A helical surface that mixes charges of both signs with small nonpolar patches asks two things of a binder: to cover the hydrocarbon, and to replace the water it strips from the charged groups. The site considered here, on a DsrE family protein, is such a surface, with aspartates, glutamates and arginines set among valines, leucines and glycines. The binder is a nanobody of 118 residues.

Target sequence: MSSKLLVIIASGERETARTGLMYARNALRNGWMEDVKVVFFGPSESLVVEDDEVAGMARDVALAGESFACKAISDREGLSEGIGRLGVKVEYVGSIISNLIKDGYAPMVW

Starting nanobody: QVQLVQSGGGLVQAGGSLRLSCAASVRSSSFSFQGWYRQAPGKQRELVADILSSGRTVYADSGKGRFTISRDNAKNTVYLQMNRLKPEDTAVYYCHAFRPRKPEIDAWGQGTQVTVSS

Backbone model:
Amino acid sequence: MSSKLLVIIASGERETARTGLMYARNALRNGWMEDVKVVFFGPSESLVVEDDEVAGMARDVALAGESFACKAISDREGLSEGIGRLGVKVEYVGSIISNLIKDGYAPMVW
Amino acid sequence: QVQLVQSGGGLVQAGGSLRLSCAASVRSSSFSFQGWYRQAPGKQRELVADILSSGRTVYADSGKGRFTISRDNAKNTVYLQMNRLKPEDTAVYYCHAFRPRKPEIDAWGQGTQVTVSS
């Protein structure tokens, strides 16, 4: 049974993204899991730099643990600098996601 | 060009207090985040506290419970109240204000030394 969590925030829908980030933040703050990694992968990459509350939640999560955003999407959309300023690492996430799953991280997608 | 002018800082004994100020040349509503970072010798710059446009605050663990960030919108000024200071709080403190999608309004203050003697 995995005690390590991979939270993928894909949705551009504000309340869905907020809910996933709230769970990730609380899991990190309360130590509910041995580790939590967060990946922004999809329309959420635009949302996270455009919505102040989602940006603030992303900053909370980045302070408490390690977070990534897909470089391919963020470069294409001109978002990489803004995402990086939140403390989110802008990287090619395909191998990162795959390696985390192979290392026993349980994935969930929001 | 956005300018952030810092004031405060200096030398204080452990257990003491300091208040840092950061005045912006534009309205606080221009920023999504206004906050404070610090950099100790040989270490990377780290977040201390943020205040968002909504007024929500974010604190790093190192100063949580001892440091308070606040904002006076009439003066476009952000404050960091630092209480019960420890030698580990010794660093150069920088204010920073930004909006993620608008790099042209991203600005750093000049930095102020805070030294906490034991």

All structures, and the direction of every change in binding, are computed predictions that no measurement has confirmed. Residues are numbered sequentially along each chain, not by an antibody convention. Each mutant is made from, and compared with, the best design so far, called the parent sequence.

The first mutant, R101L/P103N, alters the binder's CDR3 loop. Arg101 forms a salt bridge with target Glu50 and lies against Val49 and Leu79, while Pro103 only grazes target Glu81 and Arg85. Carrying R101L/P103N, the modelled complex appears far less stable than that of the parent sequence. No reliable binding geometry emerges. Loss of the ion pair or of proline's stiffening of the loop could be responsible, but the two cannot be separated.

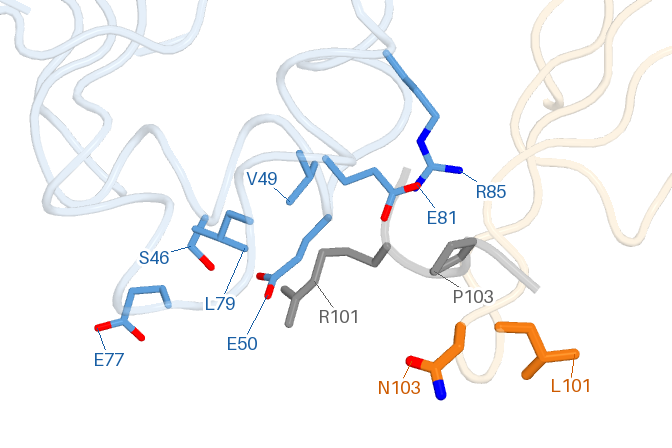
R101L/P103N is overlaid on the parent's pose near target Val49, Glu50, Leu79, Glu81 and Arg85, with old side chains gray, new ones orange and target residues blue. The close-ups each come from a single predicted structure, whose polar contacts are dashed; the description keeps to bonds found in a majority of the models.

F33V changes a CDR1 residue whose ring covers target Ala55, Gly56, Arg59 and Leu86. With F33V, the binder's predicted hold on the target loosens sharply. The mutant cannot be placed with confidence, and valine, though hydrophobic, is probably too short to span this patch.

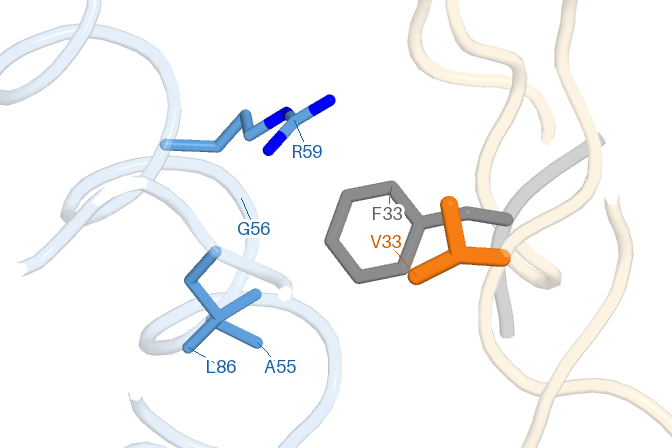
F33V is shown with target Ala55, Gly56, Arg59 and Leu86.

P100R replaces the CDR3 proline that rests on target Val49 and Gly82. The P100R mutant is expected to lose much of its affinity. Its position on the target is uncertain, but a long, charged side chain seems poorly suited to a nonpolar spot adjoining target Arg85.

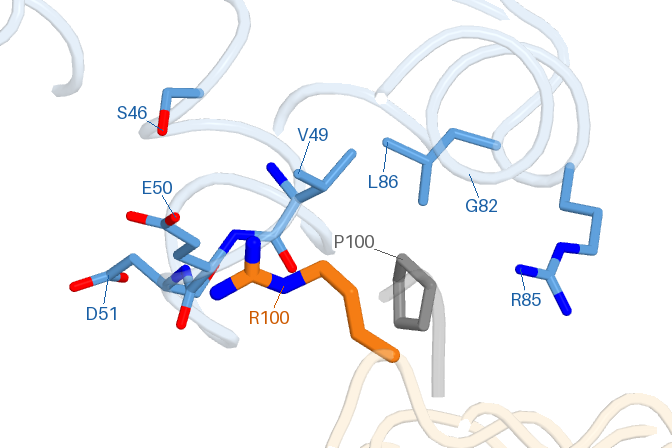
P100R is overlaid on the parent's pose near target Val49, Gly82, Arg85 and Leu86.

In S32D/Y59F, the residues replaced are Ser32 of CDR1, hydrogen-bonded to target Asp52, and Tyr59 of CDR2, in marginal contact with target Leu63. The pair is a predicted loss for binding. The model gives no dependable arrangement. A carboxylate beside Asp52 would plausibly be repelled, although removal of the tyrosine hydroxyl may also contribute.

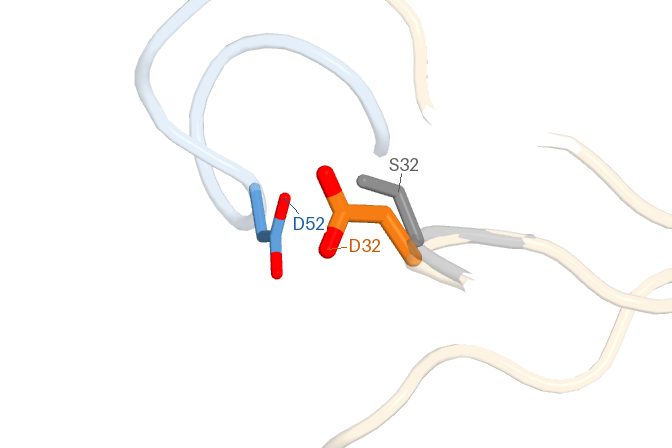
S32D is overlaid on the parent's pose beside target Asp52.

L52T changes the CDR2 leucine that sits against target Gly56. This mutation improves the computed affinity. Thr52 only brushes target Asp52 and Gly56, and the binder's Arg56 loses its salt bridge to target Asp60, so the contacts do not explain the gain. A smaller, more polar residue may simply be easier to accommodate beside an acidic stretch. L52T enters the parent sequence.

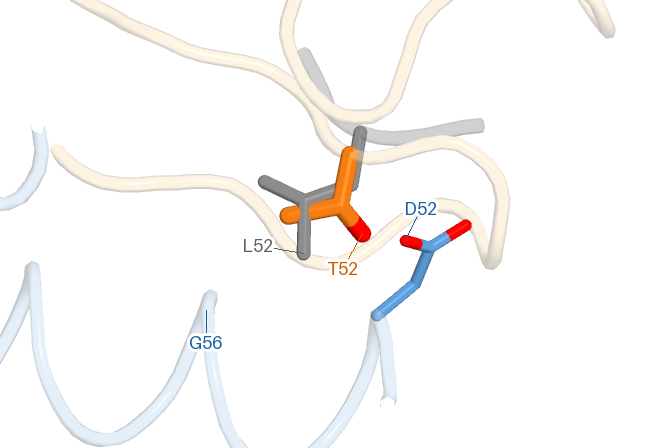
L52T is shown with target Asp52 and Gly56.

F98Y adds a hydroxyl to a CDR3 ring that lies against target Arg59 and Arg85. Carrying F98Y, the complex is predicted to be less stable than its parent. Tyr98 keeps the Arg85 contact and hydrogen-bonds to Arg59, while the binder's Val58 meets target Leu63. The new bond may not repay the cost of taking the hydroxyl out of water.

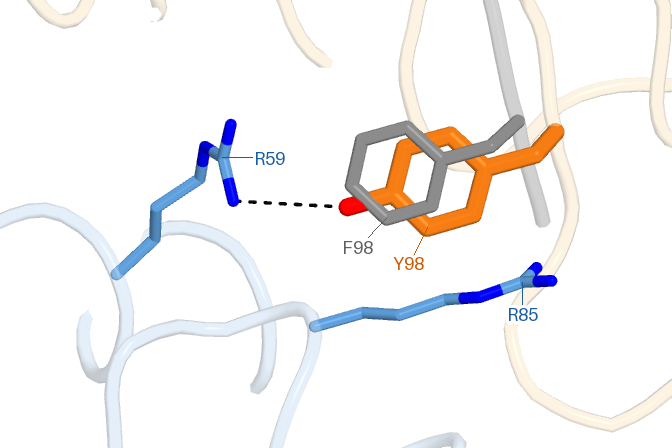
F98Y is shown with target Arg59 and Arg85.

D50S/F98R replaces the same ring together with Asp50 of CDR2, which lies against target Arg59 and forms a salt bridge with it. With both mutations, the modelled grip on the target becomes much looser. No trustworthy geometry is found. Removing an acid and adding a base near the target's arginines is probably unfavorable, though the share of each is unknown.

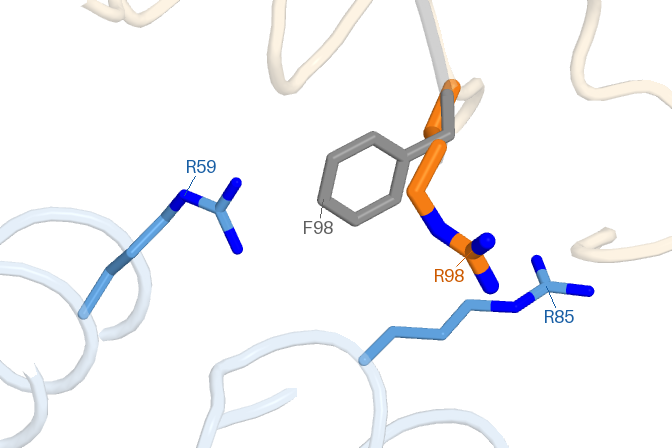
F98R is overlaid on the parent's pose with target Arg59 and Arg85.

D50T changes only the binder's salt-bridge partner for target Arg59. This mutant is predicted to suffer a large drop in affinity. Its contacts cannot be assigned reliably. Threonine can form hydrogen bonds but has no charge, which suggests that the ion pair is what matters here.

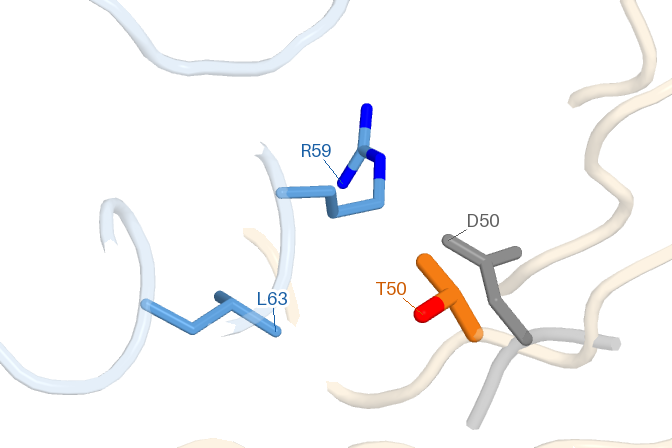
D50T is shown with target Arg59 and Leu63.

S32N puts an amide in place of the binder hydroxyl that bonds to target Asp52. It is a heavy loss for predicted binding, and the binding mode is left unresolved. Asparagine can also donate a hydrogen bond, but it does so farther from the backbone and may not reproduce serine's geometry.

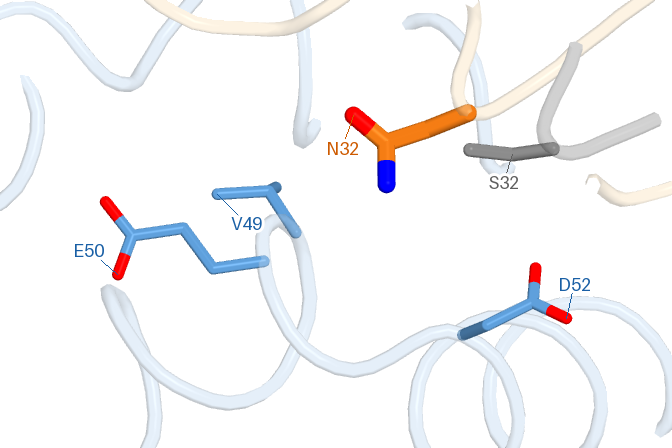
S32N is shown with target Val49, Glu50 and Asp52.

S32F exchanges the same serine, and its bond to target Asp52, for an aromatic ring. The mutation leaves computed affinity about as it is. Phe32 spreads across target Glu50, Asp51, Asp52 and Ala55, and this broader contact apparently offsets the missing hydrogen bond. Size alone is therefore unlikely to explain the asparagine result. The parent sequence retains serine.

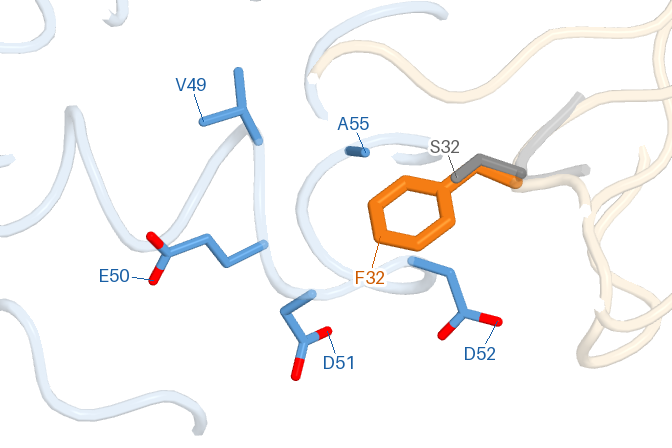
S32F is shown with target Glu50, Asp51, Asp52 and Ala55.

F98L substitutes a branched aliphatic group for the binder ring that touches target Arg59 and Arg85. Carrying F98L, the modelled complex appears much less stable than its parent. It has no well-defined pose. In this version of the loop, leucine may be unable to replace the flat face that phenylalanine offers the arginines.

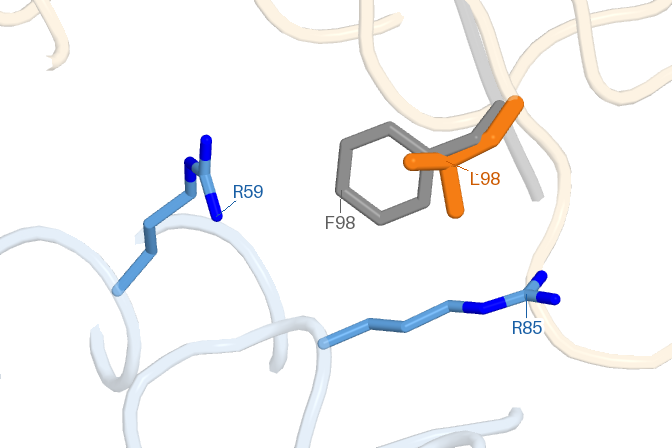
F98L is overlaid on the parent's pose with target Arg59 and Arg85.

F33S places a small polar residue where the binder's ring covers target Ala55, Gly56, Arg59 and Leu86. With F33S, the predicted hold slackens greatly. The placement is again doubtful, but serine presumably leaves most of the patch uncovered.

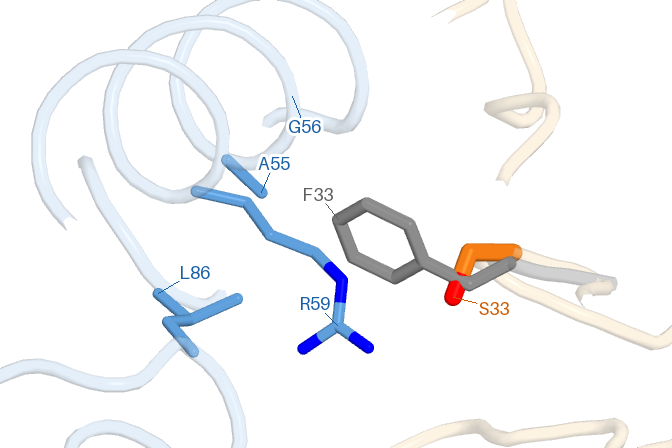
F33S is overlaid on the parent's pose with target Ala55, Gly56, Arg59 and Leu86.

F33G removes the side chain over that same patch altogether. The F33G mutant is expected to bind far more weakly, and the model settles on no convincing orientation. Glycine may also make CDR1 more flexible, but the simplest explanation shared by valine, serine and glycine is the missing ring.

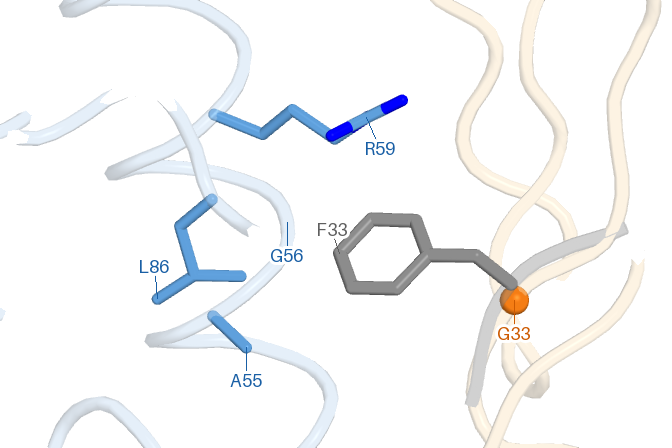
F33G is overlaid on the parent's pose with target Ala55, Gly56, Arg59 and Leu86.

R56Y alters a CDR2 arginine that pairs with target Glu53, rests on Gly56 and Met57, and lies close to the like charge of target Arg25. R56Y is a large predicted gain for binding. Tyr56 still covers Gly56 and Met57, extends onto Asp60, and hydrogen-bonds to both Asp60 and Arg25. The binder's Thr52 and Ser54 also settle against target Asp52 and Glu53, respectively. Relief of repulsion and a closer fit probably outweigh the lost salt bridge, since a helical glycine leaves room for a flat ring. The mutation joins L52T in the parent sequence.

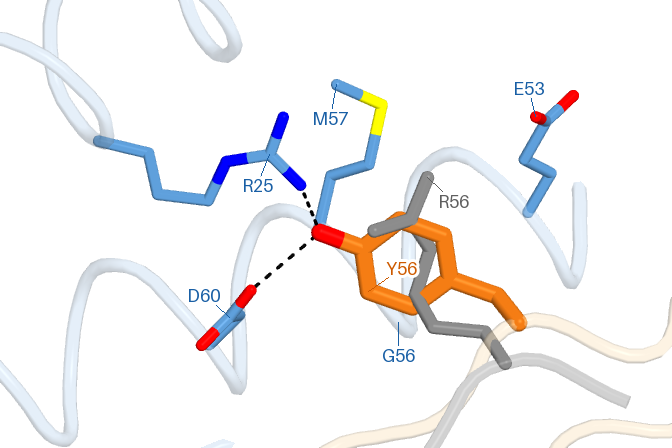
R56Y is shown with target Arg25, Glu53, Gly56, Met57 and Asp60.

F98L/P100I changes two CDR3 residues. Phe98 touches target Arg59 and Arg85, while Pro100 rests on target Val49 and Gly82 and hydrogen-bonds through its backbone to Arg85. Together the mutations improve predicted affinity. Leu98 stays against Arg85, and Ile100 reaches across Val49, Gly82, Arg85 and Leu86. The binder's Arg101 gains a salt bridge to target Asp52 and a hydrogen bond to the Val49 backbone.

In exchange, target Arg59 loses its hydrogen bond with binder Tyr37 and its close packing with Asp50, target Arg85 loses a bond to the backbone of binder Arg99, and binder Glu104 approaches the like-charged target Glu81. Because F98L alone is strongly unfavorable in the earlier parent, isoleucine may be compensating with added nonpolar contact. However, P100I is not tested alone and Tyr56 is now present, so neither mutation can take the credit. Both are carried forward.

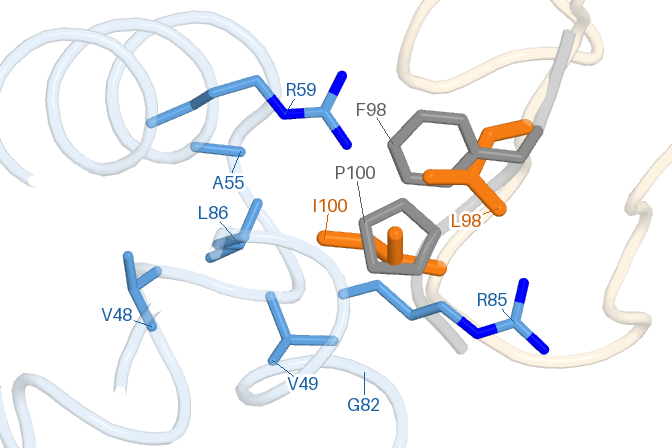
F98L/P100I is shown with target Val49, Arg59, Gly82, Arg85 and Leu86.

L98Q puts a polar amide in place of the binder leucine lying against target Arg85. Carrying L98Q, the computed complex appears less stable than its parent. Gln98 gives up that contact and hydrogen-bonds to target Arg59. The backbone of binder residues 99 and 100 bonds to Arg85 again, while Arg101 rests against Val49 but loses its new polar links to Val49 and Asp52. As with tyrosine here, a bond to Arg59 seems not to cover the cost of introducing a polar group.

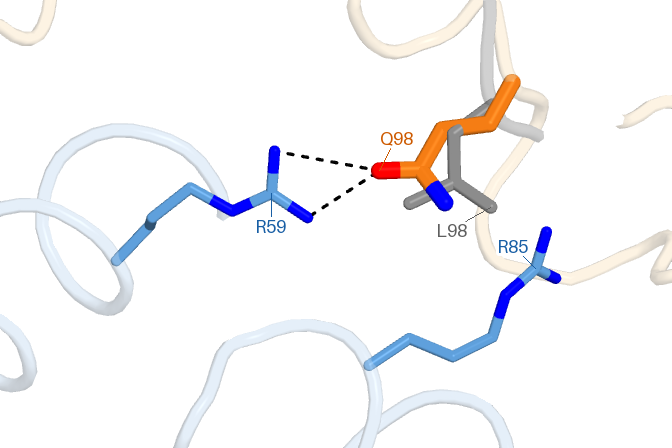
L98Q is shown with target Arg59 and Arg85.

V58E/R101Y replaces Val58 of CDR2, which touches target Asp60, and Arg101 of CDR3, which engages target Asp52 and the Val49 backbone. With V58E/R101Y, the predicted hold on the target loosens markedly. The mutant's pose remains uncertain. Repulsion between Glu58 and Asp60 and loss of the arginine's salt bridge are both plausible causes.

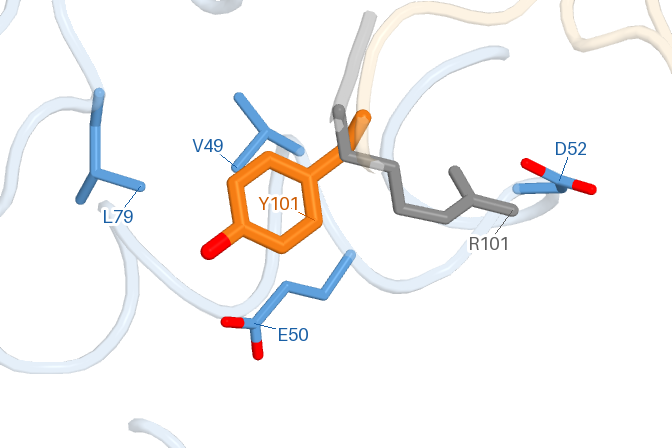
R101Y is shown with target Val49, Glu50, Asp52 and Leu79.

The best design overall is thus L52T/R56Y/F98L/P100I. It is predicted to bind far better than the starting nanobody, and its interface is modelled with confidence.

Final sequence: QVQLVQSGGGLVQAGGSLRLSCAASVRSSSFSFQGWYRQAPGKQRELVADITSSGYTVYADSGKGRFTISRDNAKNTVYLQMNRLKPEDTAVYYCHALRIRKPEIDAWGQGTQVTVSS

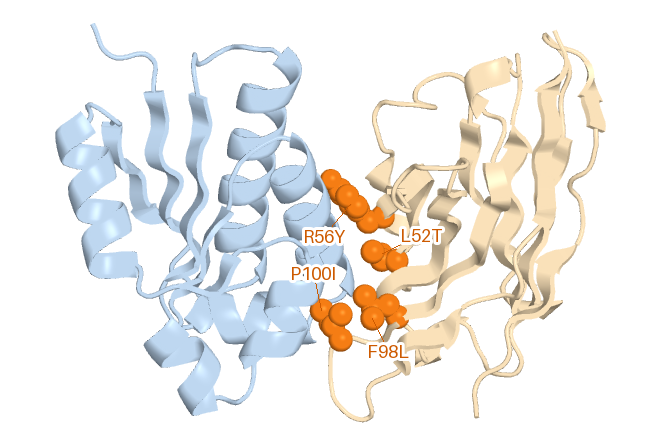
The whole final complex is shown with the target pale blue, the binder pale orange and the side chains changed by L52T/R56Y/F98L/P100I as orange spheres.

The predictions favor a binder that covers this target's small helical residues with large, uncharged side chains. Phe33 lies over target Ala55, Gly56, Arg59 and Leu86, and Tyr56 covers Gly56 and Met57 while bonding to Asp60. In CDR3, the nonpolar pair Leu98 and Ile100 suits the surface formed by target Val49, Gly82, Arg85 and Leu86, and is best adopted as a unit. Around these contacts, the favored design matches charges: binder Asp50 with target Arg59, Arg101 with Asp52, and Asp106 with Arg85, although only Asp50 is probed by a single mutation. Small hydroxyl residues suit the neighborhood of target Asp52, with threonine preferred to leucine at binder position 52 and serine at 32, where phenylalanine does about as well.

The predictions disfavor shrinking the binder's Phe33, neutralizing Asp50, or placing asparagine at 32, arginine at 100 or a polar group at 98. Less directly, the double mutants argue against removing Arg101 or setting acids beside target Asp52 and Asp60. On this surface, an added hydrogen bond is expected to help chiefly when close nonpolar contact is preserved with it.